Designing a minibinder against a Burkholderiales deaminase family protein

A phenylalanine on the N-terminal strand is the only aromatic residue in this binding site. The target is a reactive intermediate/imine deaminase family protein from Burkholderiales, and the binder is a 65-residue minibinder. All structures and binding outcomes here are computed, not measured.

Target sequence: MKFIQTDKAPLPGGHYSQAVVAGGFIFVAGQLPFDAARPGHLAEGVGAQAMQALENVRHVLEAAGASMQHIVNATIFVTDMAHWPEVNRVYAQALKEHRPARTVAVSSQLHYGALVEVQVTAVLAAD

Starting binder: RDEIVYVYDDSPAGRARARRRFRQALAALRAGDEDLARARIIFTFNRGGKSRSYVADERTRSLFQ

This is the structural model for those sequences.
Amino acid sequence: MKFIQTDKAPLPGGHYSQAVVAGGFIFVAGQLPFDAARPGHLAEGVGAQAMQALENVRHVLEAAGASMQHIVNATIFVTDMAHWPEVNRVYAQALKEHRPARTVAVSSQLHYGALVEVQVTAVLAAD
Amino acid sequence: RDEIVYVYDDSPAGRARARRRFRQALAALRAGDEDLARARIIFTFNRGGKSRSYVADERTRSLFQ
């Protein structure tokens, strides 16, 4: 297995890796909306948080040798479904024409007061 | 064998951060970190879509000075 770490995304604050590469897949840890350049800073507003979480996903995927278009499954946690329309607009902009499998779920809390968290699984480039 | 892959930009700032990580990894190995001791430690440097990877060991120590 490969355990990926890049300093372009928030470093792990616990007993986990940013991503694990195994079996032709990339398992990306759930990304909270922290900016690696400003430790401890959460952007204001759910749209800005969604953008930062997806940017962190992109950085981790790129460190593993893949891109956003290699995502096959995305799980998006929000703390309130009222947030979903704005999160969905940001998500669609980040994925453009790519349409992976997707789950949206409400969690009553996310760590550190975050409003959104994004977990993805991607494939290594098949060709 | 498992690999731990640290990824940095191939830039002066990225190389400086990689040197710091390399020193931290050596210190953890000297302190008896069994997970690091079992894994192959790899440093990857990216620039313009190209990457270069180095196994972190005694032969490559000078690359991180």

In the starting model, the binder's first strand pairs with the target's N-terminal strand through backbone hydrogen bonds from binder Glu3, Val5 and Val7. Further along, binder Asp9 and Arg17 form salt bridges with target Lys8 and Asp7, respectively. Every substitution is made in the binder, and each design is built on and compared with the best so far, called the working design.

1. For the Val5Phe design, the predicted verdict is a greatly impaired binder. Val5, in the first strand, lies against target Lys2 and Ile4 while its backbone pairs with target Phe3 and Gln5. With phenylalanine, no reliable bound arrangement emerges. Valine is compact and suits strands, and the ring probably needs more room than the pairing allows.

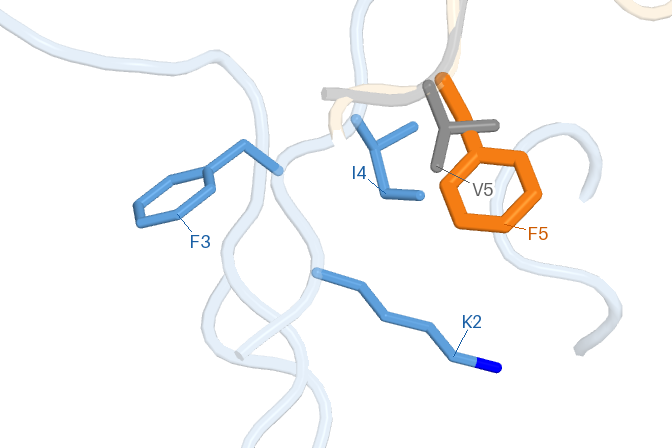
Val5Phe near target Lys2, Phe3 and Ile4, with the old side chain gray, the new one orange and target residues blue. Throughout, dashed lines are the polar contacts of just the one model drawn; the text counts only contacts that most of the models share.

2. Once Ile4Val and Arg17Asn are introduced, predicted binding is neither tighter nor weaker. Position 4, in the first strand, only grazes target Phe3 with either side chain. In the first helix, neutral Asn17 gives up arginine's salt bridge and just brushes target Asp7, which suggests that this bridge adds little. The working design is unchanged.

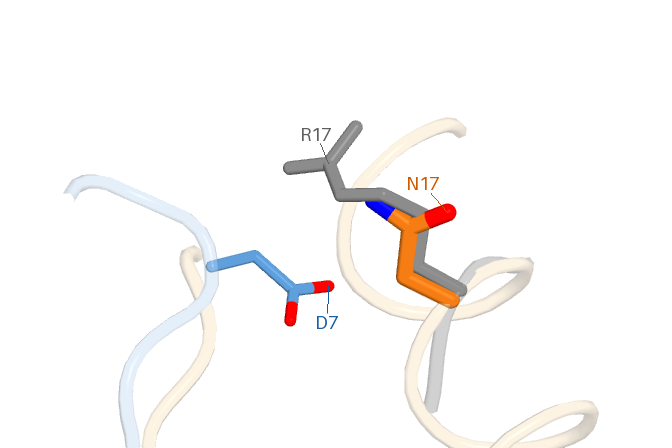
Arg17Asn beside target Asp7.

3. Engineered into the working design, Asp2Trp and Glu3Gly are predicted to loosen binding greatly. Asp2, in the opening loop, hydrogen-bonds to the backbone of target Met1 and rests on target Phe3; Glu3 begins the strand pairing and leans on target Lys2. The variant cannot be placed with confidence. Tryptophan's bulk or glycine's flexibility could each unsettle this end of the strand.

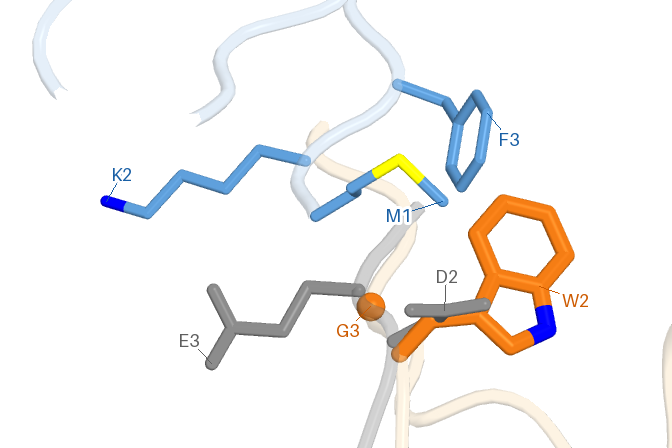
Asp2Trp and Glu3Gly, laid onto the earlier design's pose, with target Met1, Lys2 and Phe3.

4. The Ser62Pro design comes out as an equivalent binder in the prediction and is not kept. Neither residue at this position in the third helix makes lasting contact with the target. Proline usually disrupts helices, but so near the binder's C terminus any disturbance may stay local.

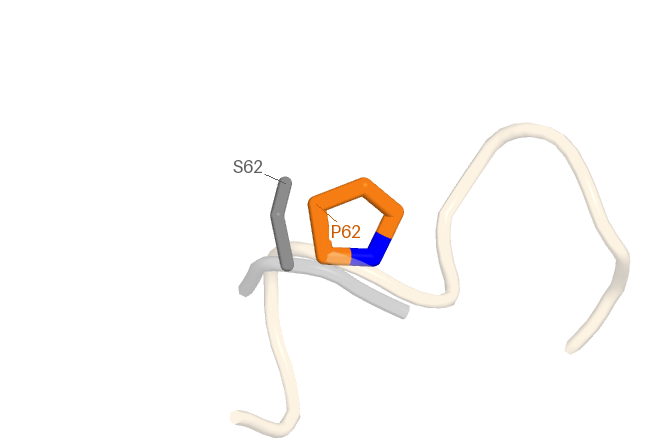
Ser62Pro, with no target residue close enough to be drawn.

5. With Arg17Asn alone, the binder is expected to hold about as tightly as before. This time the asparagine amide hydrogen-bonds to target Asp7, replacing arginine's packing and salt bridge. As in design 2, a positive charge at this helix position appears dispensable. The starting sequence remains the working design.

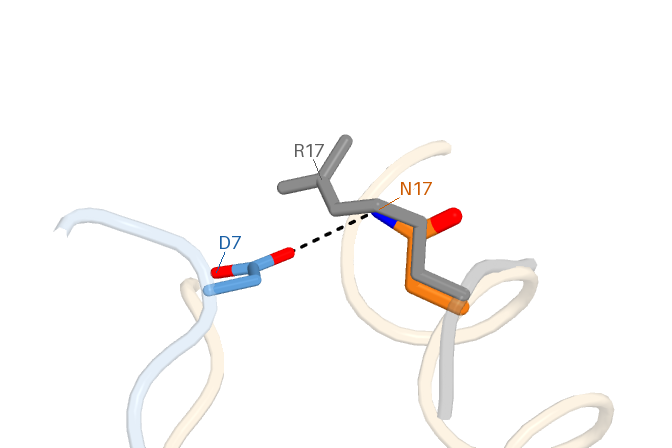
Arg17Asn next to target Asp7.

6. Together, Ala39Tyr and Ile42Val tighten predicted binding. Ala39, in a loop, has no persistent target contact, whereas tyrosine reaches target Phe3 and packs against it. Position 42, in the second strand, has no lasting contact before or after. Covering the hydrophobic ring is a plausible source of the gain, although neither substitution is tested alone. Both enter the working design.

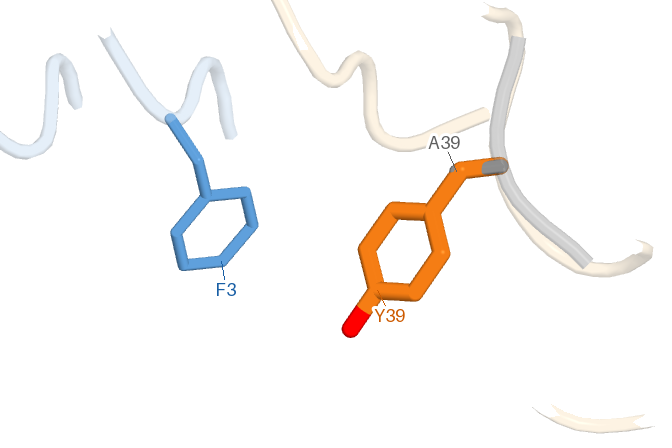
Ala39Tyr beside target Phe3.

7. The design carrying Glu3Asp and Asp9His is computed to be an impaired binder. In the first strand, Asp3 keeps glutamate's backbone bonds to target Met1 and Phe3 and its packing on target Lys2. At the strand's other end, histidine loses aspartate's salt bridge and scarcely meets target Lys8. That is the visible loss, but this design cannot apportion the cost between the substitutions.

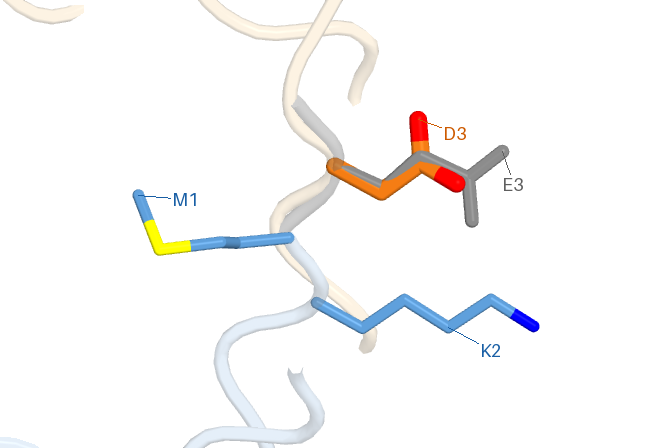
Glu3Asp with target Met1 and Lys2.

8. Once Asp2Leu and Val7Ala are introduced, predicted binding becomes far weaker. Asp2 holds target Met1 and Phe3 from the opening loop, while Val7 pairs with target Gln5 and nestles against Ala63 in a target helix. No dependable pose remains. Leucine's side chain cannot hydrogen-bond, and alanine offers less surface and suits strands less well than valine, so either could be responsible.

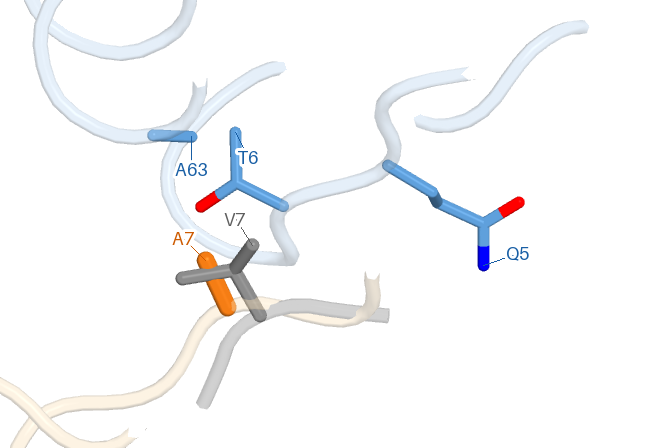
Val7Ala among target Gln5, Thr6 and Ala63.

9. Placed in the working design by itself, Glu3Asp loosens modelled binding. The backbone bonds to target Met1 and Phe3 and the packing on target Lys2 all persist, so the contacts do not explain the loss. Aspartate is shorter and generally less at home in strands, which may matter. Design 7 therefore need not owe its decline to Asp9His.

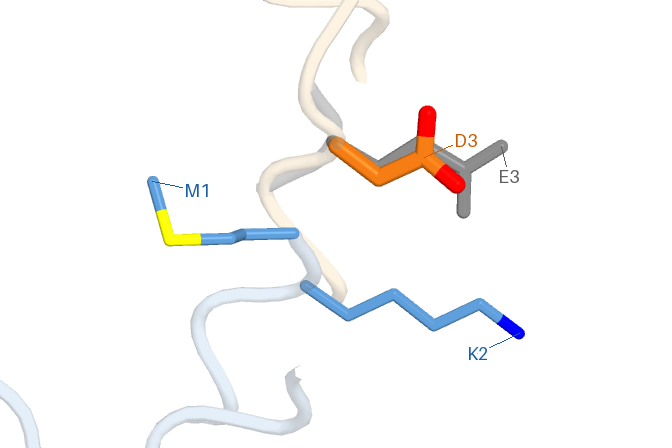
Glu3Asp beside target Met1 and Lys2.

10. For Val5Trp with Tyr6Thr, the prediction is a severely impaired binder. These first-strand neighbors normally share the packing, Val5 against target Lys2 and Ile4 and Tyr6 against target Gln5. The variant finds no trustworthy placement. A large ring at position 5 echoes design 1 and again suggests crowding, though the smaller Thr6 may contribute.

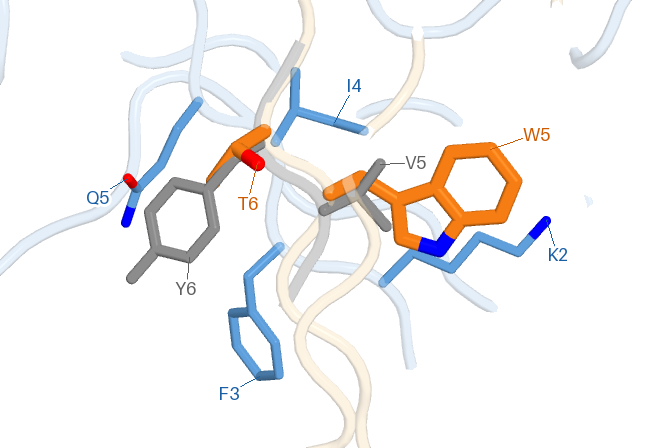
Val5Trp and Tyr6Thr along target Lys2, Phe3, Ile4 and Gln5.

11. With Arg47Lys and Thr60Ser, expected binding is neither stronger nor weaker. Position 47 in the second strand and position 60 in the third helix have no sustained target contact in either form. One substitution conserves a positive charge and the other a hydroxyl, so little changes chemically. Neither is carried forward.

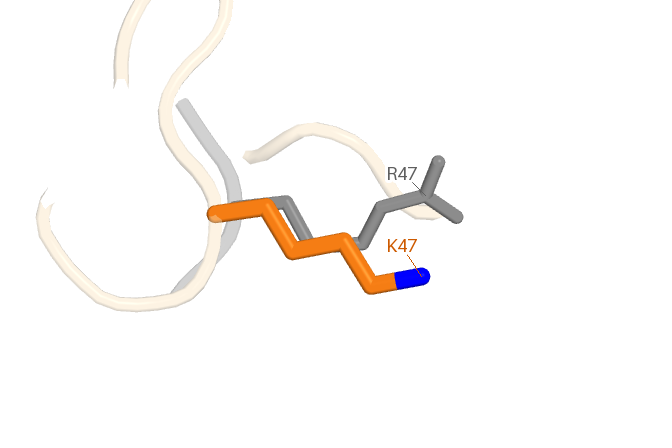
Arg47Lys, with no target residue near enough to appear.

12. Engineered into the working design, Asn46Gln is predicted to tighten binding. Asn46, in the second strand, does not engage the target consistently, but glutamine hydrogen-bonds to the backbone of Glu62 in the target helix. The extra methylene probably brings the same amide group within reach, adding an anchor outside the paired strands. Gln46 joins the working design.

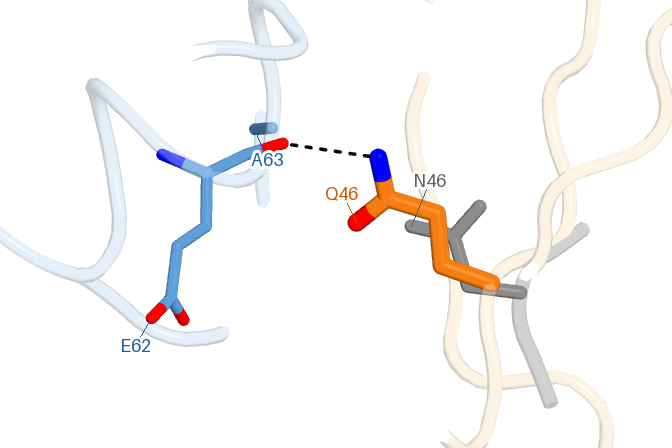
Asn46Gln near target Glu62 and Ala63.

13. The Tyr39Arg design is, by prediction, an equivalent binder. Arginine packs on target Phe3 from the loop, as tyrosine does. Its long aliphatic stem and flat guanidinium group can both lie against a ring, so the contact apparently does not require an aromatic partner. The working design keeps tyrosine.

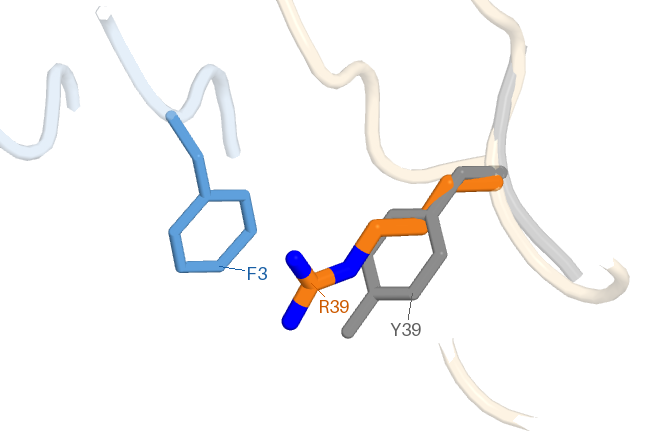
Tyr39Arg beside target Phe3.

14. Once Arg17Ala and Tyr39Leu are introduced, the binder is predicted to be tighter. Leucine maintains the loop's packing on target Phe3 with a wholly hydrophobic side chain. Ala17 loses contact with target Asp7, as does binder Tyr8, but binder Arg21, a helical turn along, now forms the salt bridge. Better packing or a better-placed arginine could explain the gain. Both substitutions are carried forward.

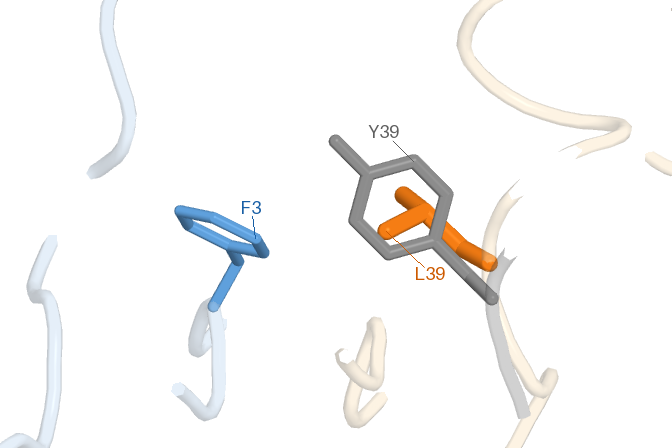
Tyr39Leu beside target Phe3.

15. Added to the working design, Glu3Arg loosens computed binding. The strand's backbone bonds and its packing on target Lys2 survive, but a positive side chain now sits close to that lysine. Repulsion is a likely contributor. Charge cannot be the whole story at position 3, however, since the negatively charged aspartate also falls short.

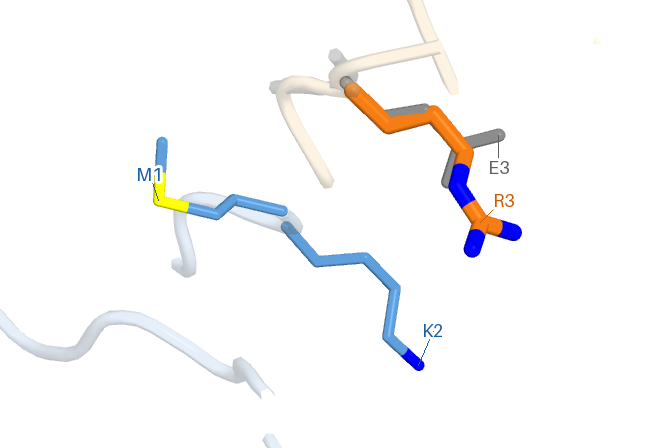
Glu3Arg with target Met1 and Lys2.

16. For Tyr6Phe with Arg20Ala, the predicted verdict is an equivalent binder. Phenylalanine rests on target Gln5 from the first strand just as tyrosine does, suggesting that the hydroxyl is unnecessary. Position 20, in the first helix, has no regular target contact with either side chain. Neither substitution is kept.

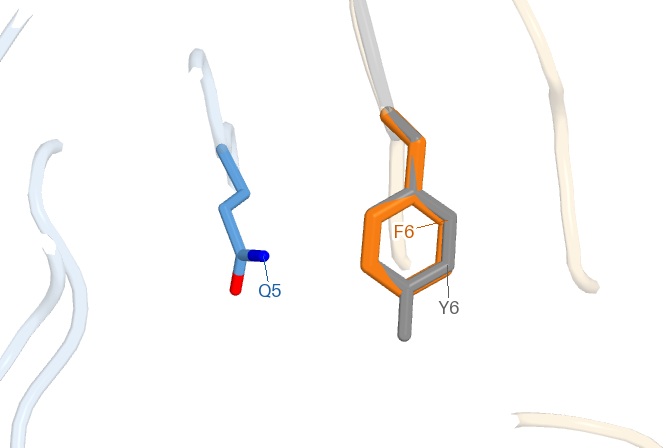
Tyr6Phe beside target Gln5.

The best design overall is design 14, which differs from the start by Arg17Ala, Ala39Leu, Ile42Val and Asn46Gln. It is predicted to bind far better than the starting binder, and its interface is modelled with confidence. In this complex, binder Gln46 hydrogen-bonds to the backbone of both target Glu62 and Ala63.

Final binder: RDEIVYVYDDSPAGRAAARRRFRQALAALRAGDEDLARLRIVFTFQRGGKSRSYVADERTRSLFQ

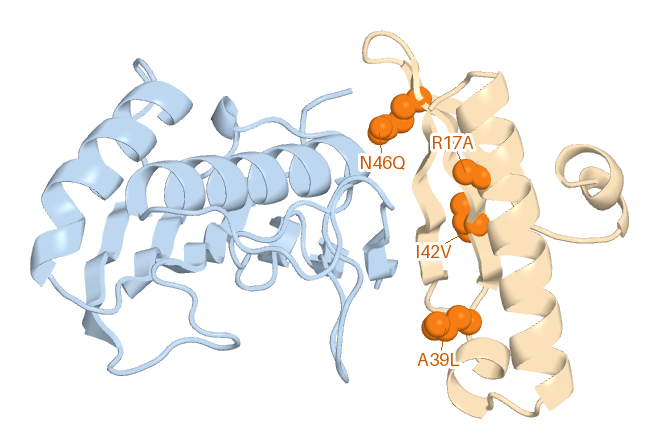
The whole final complex, with the target pale blue, the binder pale orange and side chains that differ from the start as orange spheres.

Against this target, the predictions favor a binder strand paired with the target's N-terminal strand. They favor glutamate at binder position 3 beside target Lys2, compact valine at position 5, and an aromatic ring, tyrosine or phenylalanine, at position 6 against target Gln5. Asp2, Val7 and Asp9 are worth keeping for their contacts with target Met1, Ala63 and Lys8, respectively, although each is changed only alongside another substitution.

Around that strand, the predictions favor a side chain at binder position 39 that reaches target Phe3, with leucine in the best design, and glutamine at 46 to reach the target helix's backbone. Target Asp7 pairs with binder Arg21 in the best design, so position 17 need not be charged. The changes to avoid are large rings at position 5, aspartate or arginine at position 3, and the paired substitutions Asp2Trp with Glu3Gly and Asp2Leu with Val7Ala.